Replacements in a minibinder against a clostridial copper amine oxidase N-terminal domain-containing protein

A tryptophan that projects from a strand toward the binder's first two helices was the most distinctive residue of this site. The target was a copper amine oxidase N-terminal domain-containing protein from Clostridia, and the binder was an 89-residue helical minibinder. All structures and binding effects described here were computed, not measured.

Target sequence: MTVKVNGKEISFPDQQPYLNKDGRTMVPVRFISESLGAKVSWDEKTKTVTITGKDRAGESRTVKLKIGENKAVINGKAVTFDTRAEFKNGRTMVPLRFVSEVLGAKVTWDQNTKTVDINE

Starting binder sequence: SEIVRNQILMYLDIIYALGPAEINSMYNAFDSLLEYLDENGDRDDFEYAKRKFERMMKDMIKDAKTEEDKQRLREFIKESLKKINKRIQ

The tryptophan, target W109, lay against binder Y11, I14 and L18 of helix 1 and S25, A29 and S32 of helix 2. Each mutant carried replacements in the binder and was compared with the template, meaning the best design up to that point. The starting design was the first template.

Mutant 1. A17Y+A29L enlarged two alanines. A17 had rested on target L96 and R97, its backbone hydrogen-bonded to S100, and A29 had touched target W109. The mutant was predicted to bind more weakly. No reliable complex was obtained, possibly because one or both sites lacked room for a larger side chain.

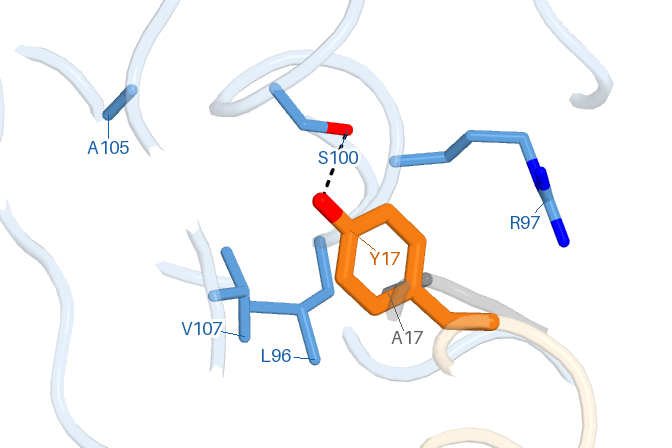
A17Y is shown with the old side chain in gray, the new one in orange, and target residues including L96, R97 and S100 in blue. Each close-up shows one of several predicted models, with close polar atoms joined by dashes; only those that persist from model to model count as bonds in the text.

Mutant 2. In D13H+Y16A, the aspartate had formed a salt bridge with target R24 and hydrogen bonds with T25, while the tyrosine had contacted target R24, D82 and R97. Predicted binding was essentially unchanged, and the template was kept. H13 preserved the T25 bonds and added one to the backbone of target G23, whereas A16 only grazed R97. Either the lost contacts mattered little or the histidine compensated for them.

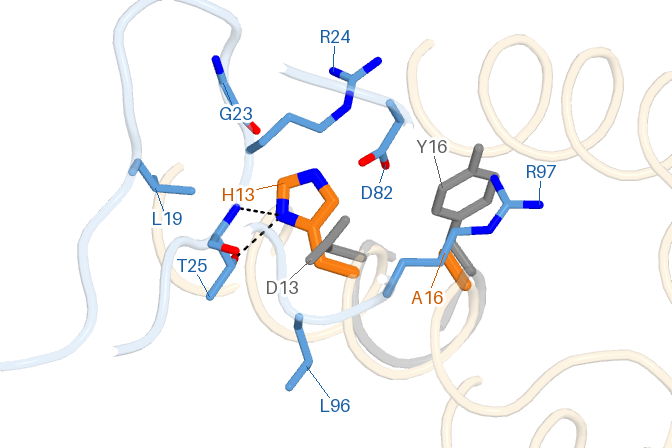
D13H+Y16A is shown with target G23, R24, T25, D82 and R97.

Mutant 3. N6R+L18V+A29K altered N6, which had touched target L19, along with L18 on the target strand from V107 to W109 and A29 beside W109. The result was a predicted loss, and the binder could not be placed with confidence. Valine may have covered the strand poorly, or lysine may have crowded the tryptophan, but the effects were not separable.

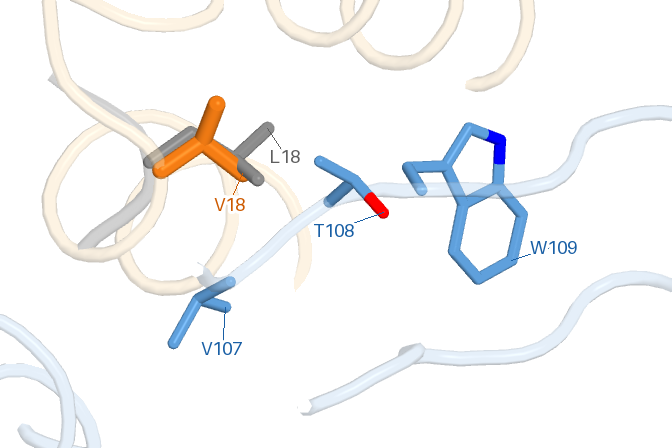
L18V is shown beside target V107, T108 and W109.

Mutant 4. A17H+S25L+S32F replaced the alanine facing target L96 and R97 and two serines that had hydrogen-bonded to target W109, S25 to its backbone. The combination was predicted to impair binding. No dependable model of the interface emerged. Leucine and phenylalanine cannot reproduce a hydroxyl's hydrogen bonds, and all three replacements added bulk, so either factor could have contributed.

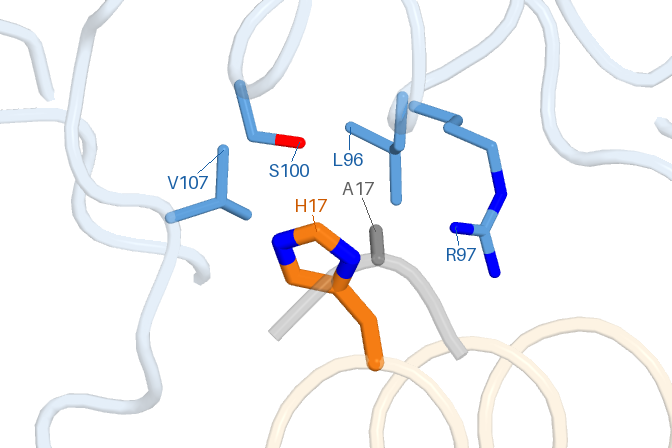
A17H is shown among target L96, R97, S100 and V107.

Mutant 5. A17Q+S32A changed the same alanine next to target L96 and removed the hydroxyl that had bonded to target W109. Weaker binding was predicted, with the binder's position left uncertain. Tyrosine, histidine and glutamine at position 17 had now each accompanied a loss, which suggested a tight space, although none was tested alone.

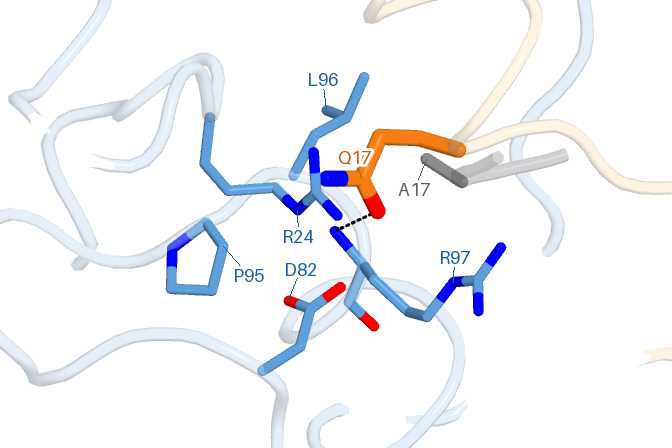
A17Q is shown with target R24, D82, P95, L96 and R97.

Mutant 6. L18D+E22A+E35Q involved the leucine on target V107 to W109, a loop glutamate against target K106 and T108, and a glutamate paired with target K114. A predicted loss followed, without a trustworthy bound arrangement. Burying a carboxylate in place of leucine was a plausible cost, as was removing the salt bridge to K114.

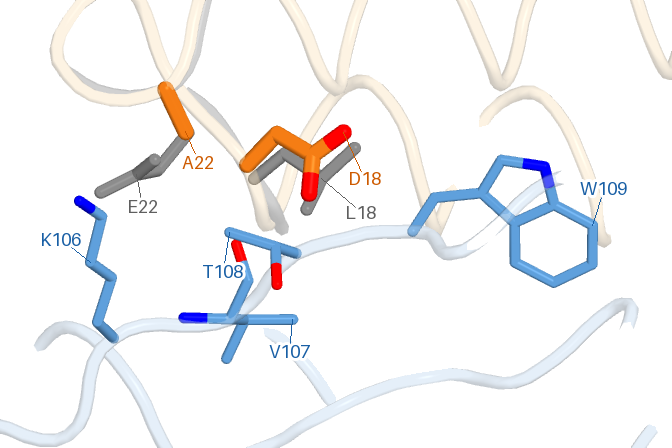
L18D+E22A is shown along target K106, V107, T108 and W109.

Mutant 7. D13Q+D31H removed two negative charges. D13 had engaged target R24 and T25, whereas D31 had scarcely reached target Q111. The pair was predicted to impair binding, and no new contacts could be assigned. Charge alone seemed an insufficient explanation, since histidine had been tolerated at position 13 in mutant 2. Glutamine may instead have fitted the T25 hydrogen bonds poorly.

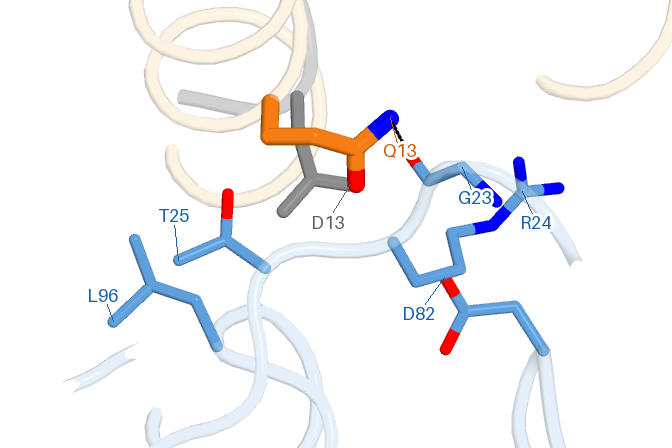
D13Q is shown near target G23, R24 and T25.

Mutant 8. L18I+S32D exchanged the leucine on target V107 to W109 for its isomer and put a carboxylate where serine had bonded to target W109 and touched K114. The predicted gain was large, and this mutant became the template. I18 lay on V107 and T108, while D32 hydrogen-bonded to W109 and Q111 and formed a salt bridge with K114. Elsewhere, the backbone of binder N28 gained a hydrogen bond to Q111, and binder Y16 gained one to target R97 while leaving R24 and D82. The polar network around D32 was a likely contributor, but its share could not be separated from that of I18.

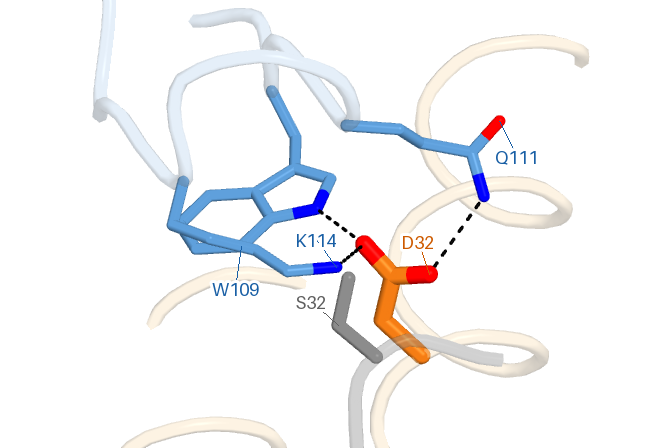
S32D is shown with target W109, Q111 and K114.

Mutant 9. D13E+I18M+S25L affected the aspartate bonded to target T25, the isoleucine on target V107 and T108, and the serine bonded to the backbone of target W109. The mutant was predicted to bind far more weakly and yielded no credible complex. Longer side chains at these close contacts may have held the helices away from the target's strands, even with the charge at position 13 conserved.

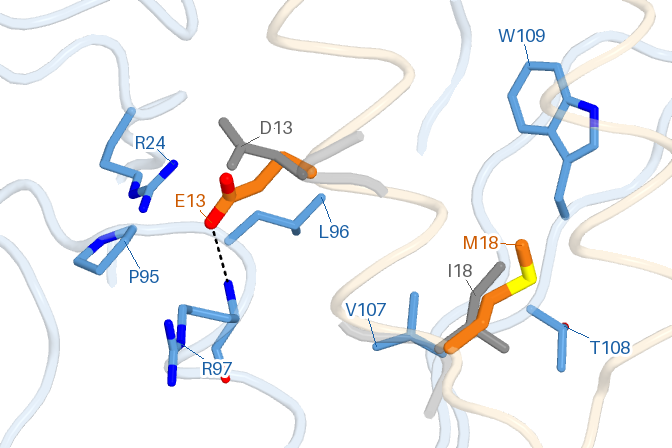
D13E+I18M is shown with target R24, L96, R97, V107 and W109.

Mutant 10. In I14Y+D32M, the isoleucine had nestled among target M1, W109 and V116, and the aspartate had linked target W109, Q111 and K114. A large loss was predicted, and the binding geometry was unresolved. Tyrosine was probably too large for the hydrophobic recess, and methionine offered none of the aspartate's polar bonds.

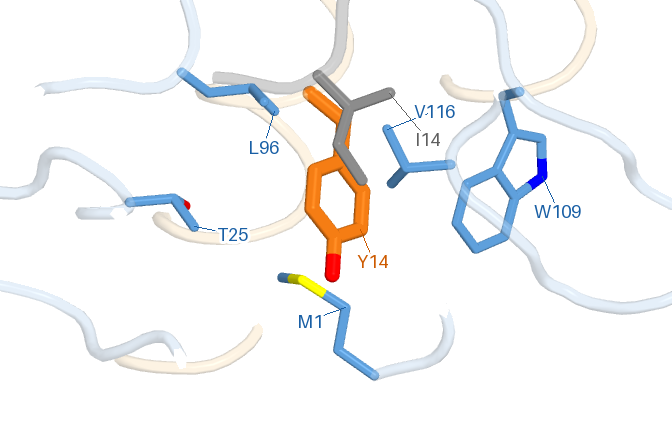
I14Y is shown among target M1, L96, W109 and V116.

Mutant 11. N28H+A29M changed neighbors on helix 2 that had contacted target Q111 and W109, respectively. These replacements were predicted to impair binding severely. Both new residues kept their partners, but binder Y11 and I14 lost contact with W109, and binder M10 with target M1. Added bulk, most plausibly at position 29, appeared to have displaced helix 1 from the tryptophan.

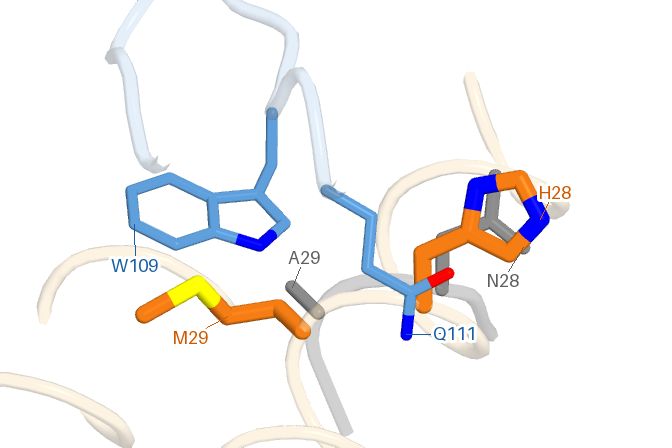
N28H+A29M is shown beside target W109 and Q111.

Mutant 12. M10K+D32W replaced the methionine against target M1 and the aspartate bonded to target W109, Q111 and K114. Much weaker binding was predicted. K10 still touched M1 and W32 lay against the aspartate's former partners, but the hydrogen bonds and salt bridge were gone, as was the bond from the binder's N28 backbone to Q111. Packing apparently did not substitute for polar bonds, although the lysine may also have cost something.

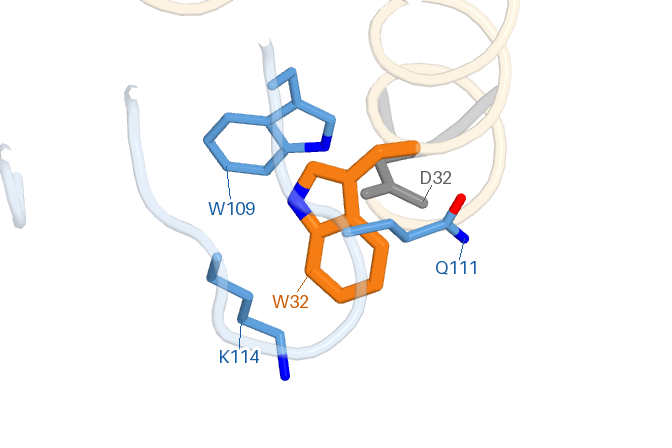
D32W is shown with target W109, Q111 and K114.

Mutant 13. A29K+D32A lengthened the residue resting on target W109 and truncated the one paired with target K114. The outcome was a large predicted loss. K29 touched W109, A32 made only marginal contact, and binder E22 gained a salt bridge with target K106. Binder M10, Y11 and I14 lost the same contacts as in mutant 11, strengthening the inference that a long side chain at position 29 disturbed helix 1.

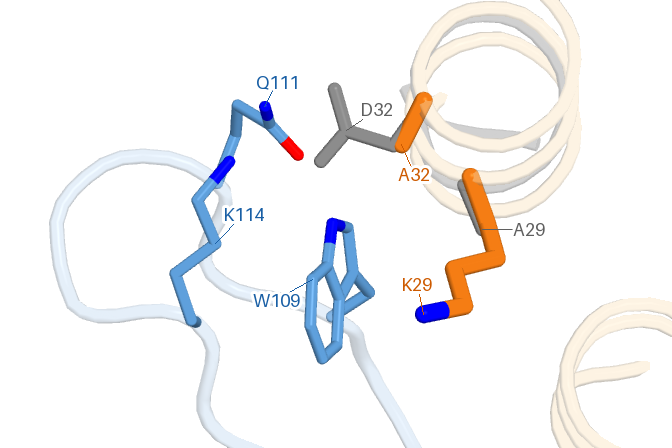
A29K+D32A is shown near target W109, Q111 and K114.

Mutant 14. I14P+A29Y altered two residues flanking target W109, of which I14 had also touched target M1 and V116. The mutant was predicted to bind much more weakly, and its placement was unreliable. Proline lacks the amide hydrogen needed within a helix and may have distorted helix 1, while tyrosine probably crowded the tryptophan.

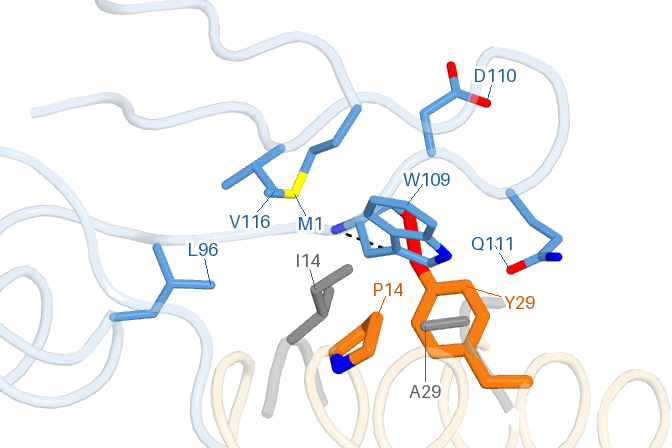
I14P+A29Y is shown with target M1, L96, W109, Q111 and V116.

Mutant 15. M10Y+D32S put an aromatic ring where methionine had met target M1 and restored serine where aspartate had bonded to target W109, Q111 and K114. Predicted binding stayed about level, so the template was retained. S32 contacted only W109, keeping that hydrogen bond, and Y10 lay on target L19 and T25. The new packing may have offset the lost salt bridge, or I18 may have supplied much of the gain in mutant 8.

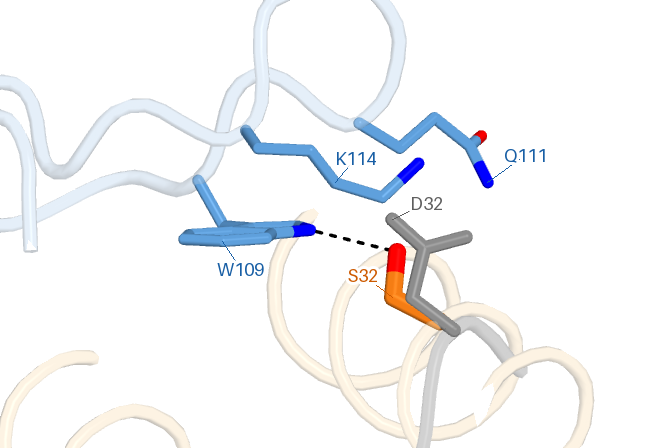
D32S is shown beside target W109, Q111 and K114.

Mutant 16. In Y16R+E22N+D63E, the tyrosine had hydrogen-bonded to target R97, the glutamate had lain on target K106 and T108, and the helix 3 aspartate had only brushed R97. The mutant was predicted to bind more tightly and became the template. R16 formed a salt bridge with target D82, E63 formed one with R97, and N22 kept the loop's contacts. The new pairs presumably outweighed the repulsion expected from R16 lying near target R24 and R97 and from E63 lying near target E101. No single replacement could be credited.

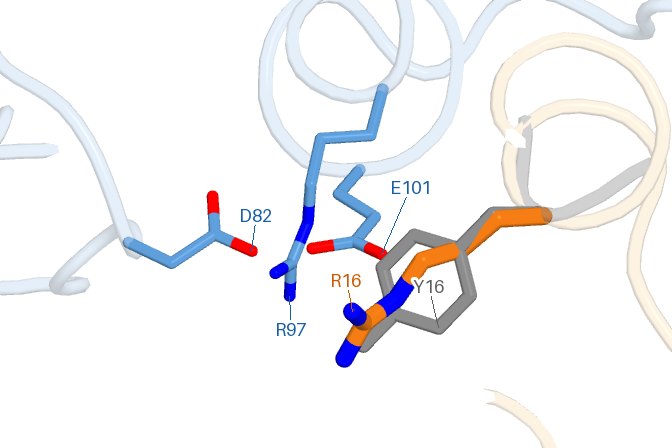
Y16R is shown with target D82, R97 and E101.

Mutant 17. I18L+N28I+E35A changed the isoleucine on target V107 and T108, the asparagine against target Q111, and a glutamate by then only marginally near target K114. The set was predicted to impair binding greatly and gave no well-defined complex. Leucine had been accommodated in the starting design, so the loss could not simply be assigned to it. A β-branched, nonpolar residue beside Q111 may also have been unfavorable.

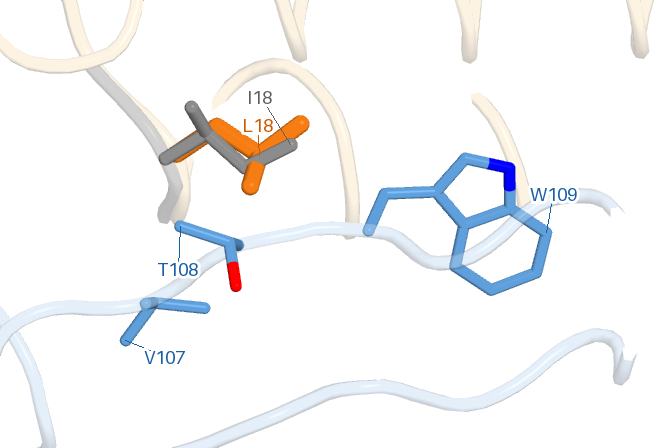
I18L is shown along target V107, T108 and W109.

Mutant 18. M10Y+I14M+D32Q replaced the methionine on target M1, the isoleucine now against target L96, W109 and V116, and the aspartate paired with target K114. A large predicted loss resulted, with no interpretable contacts. Because Y10 had been tolerated in mutant 15, the likelier causes were a flexible methionine in place of the compact I14 and a longer, neutral side chain at position 32.

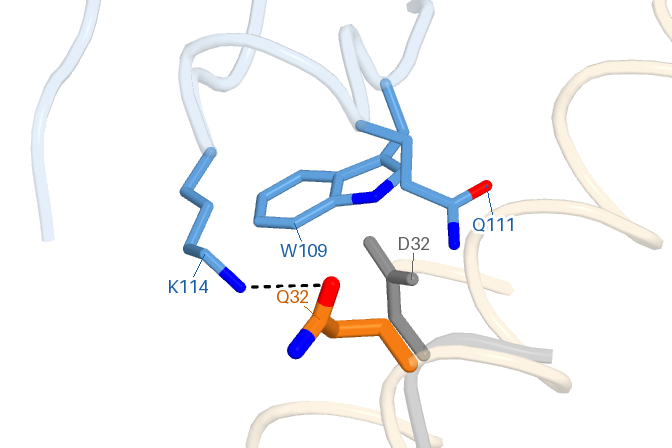
D32Q is shown with target W109, Q111 and K114.

Mutant 19. N6M+I18F placed larger hydrophobic residues where asparagine had touched target L19 and isoleucine had touched target V107 and T108. The mutant was predicted to bind far more weakly, and no convincing bound structure emerged. The phenyl ring may not have fitted against the strand, although an effect of M6 was not excluded.

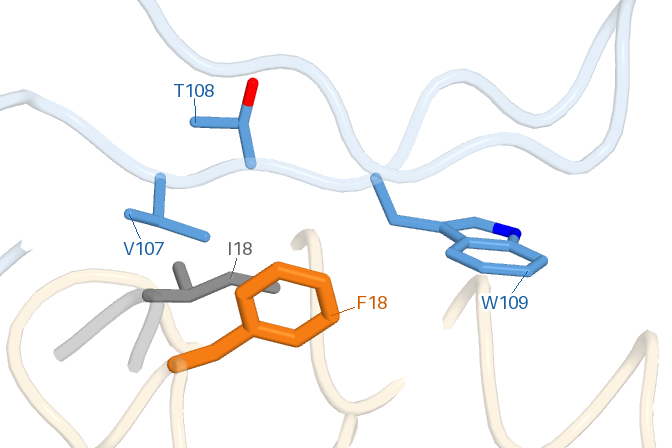
I18F is shown beside target V107, T108 and W109.

The best design overall was mutant 16, which carried Y16R+L18I+E22N+S32D+D63E relative to the start. It was predicted to bind far more tightly than the starting design, and its interface was modelled with confidence.

Final binder sequence: SEIVRNQILMYLDIIRAIGPANINSMYNAFDDLLEYLDENGDRDDFEYAKRKFERMMKDMIKEAKTEEDKQRLREFIKESLKKINKRIQ

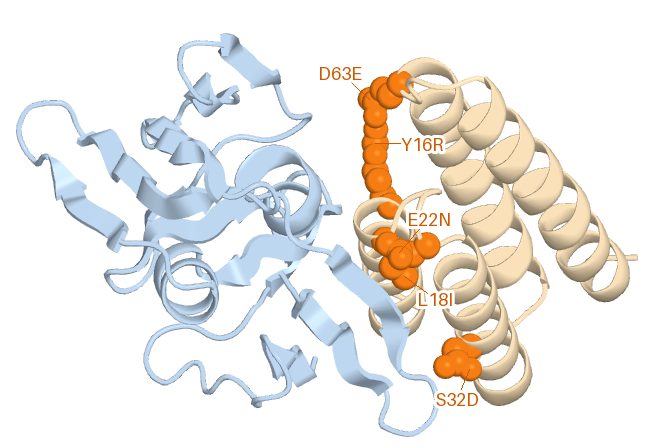
The final complex is shown with the target in pale blue, the binder in pale orange, and side chains that differ from the start as orange spheres.

The predictions favored a closely fitted hydrophobic center around target W109, although every preference was inferred from combined replacements. On the binder, this meant Y11 against the tryptophan, isoleucine at position 14 against target L96, W109 and V116, isoleucine at 18 on target V107 and T108, and alanine at both 17 and 29.

Around that center, they favored short hydrogen-bonding side chains: binder D13 at target T25, S25 at the W109 backbone, and D32 among target W109, Q111 and K114. Histidine at 13 and serine at 32 were each tolerated in a combination that kept the hydrogen bonds to T25 or W109. At the edge, binder R16 and E63 were favored as charge partners for target D82 and R97. The predictions argued against enlarging positions 17 or 29, departing from compact aliphatic residues at 14 or 18, and placing a nonpolar or long side chain at 32.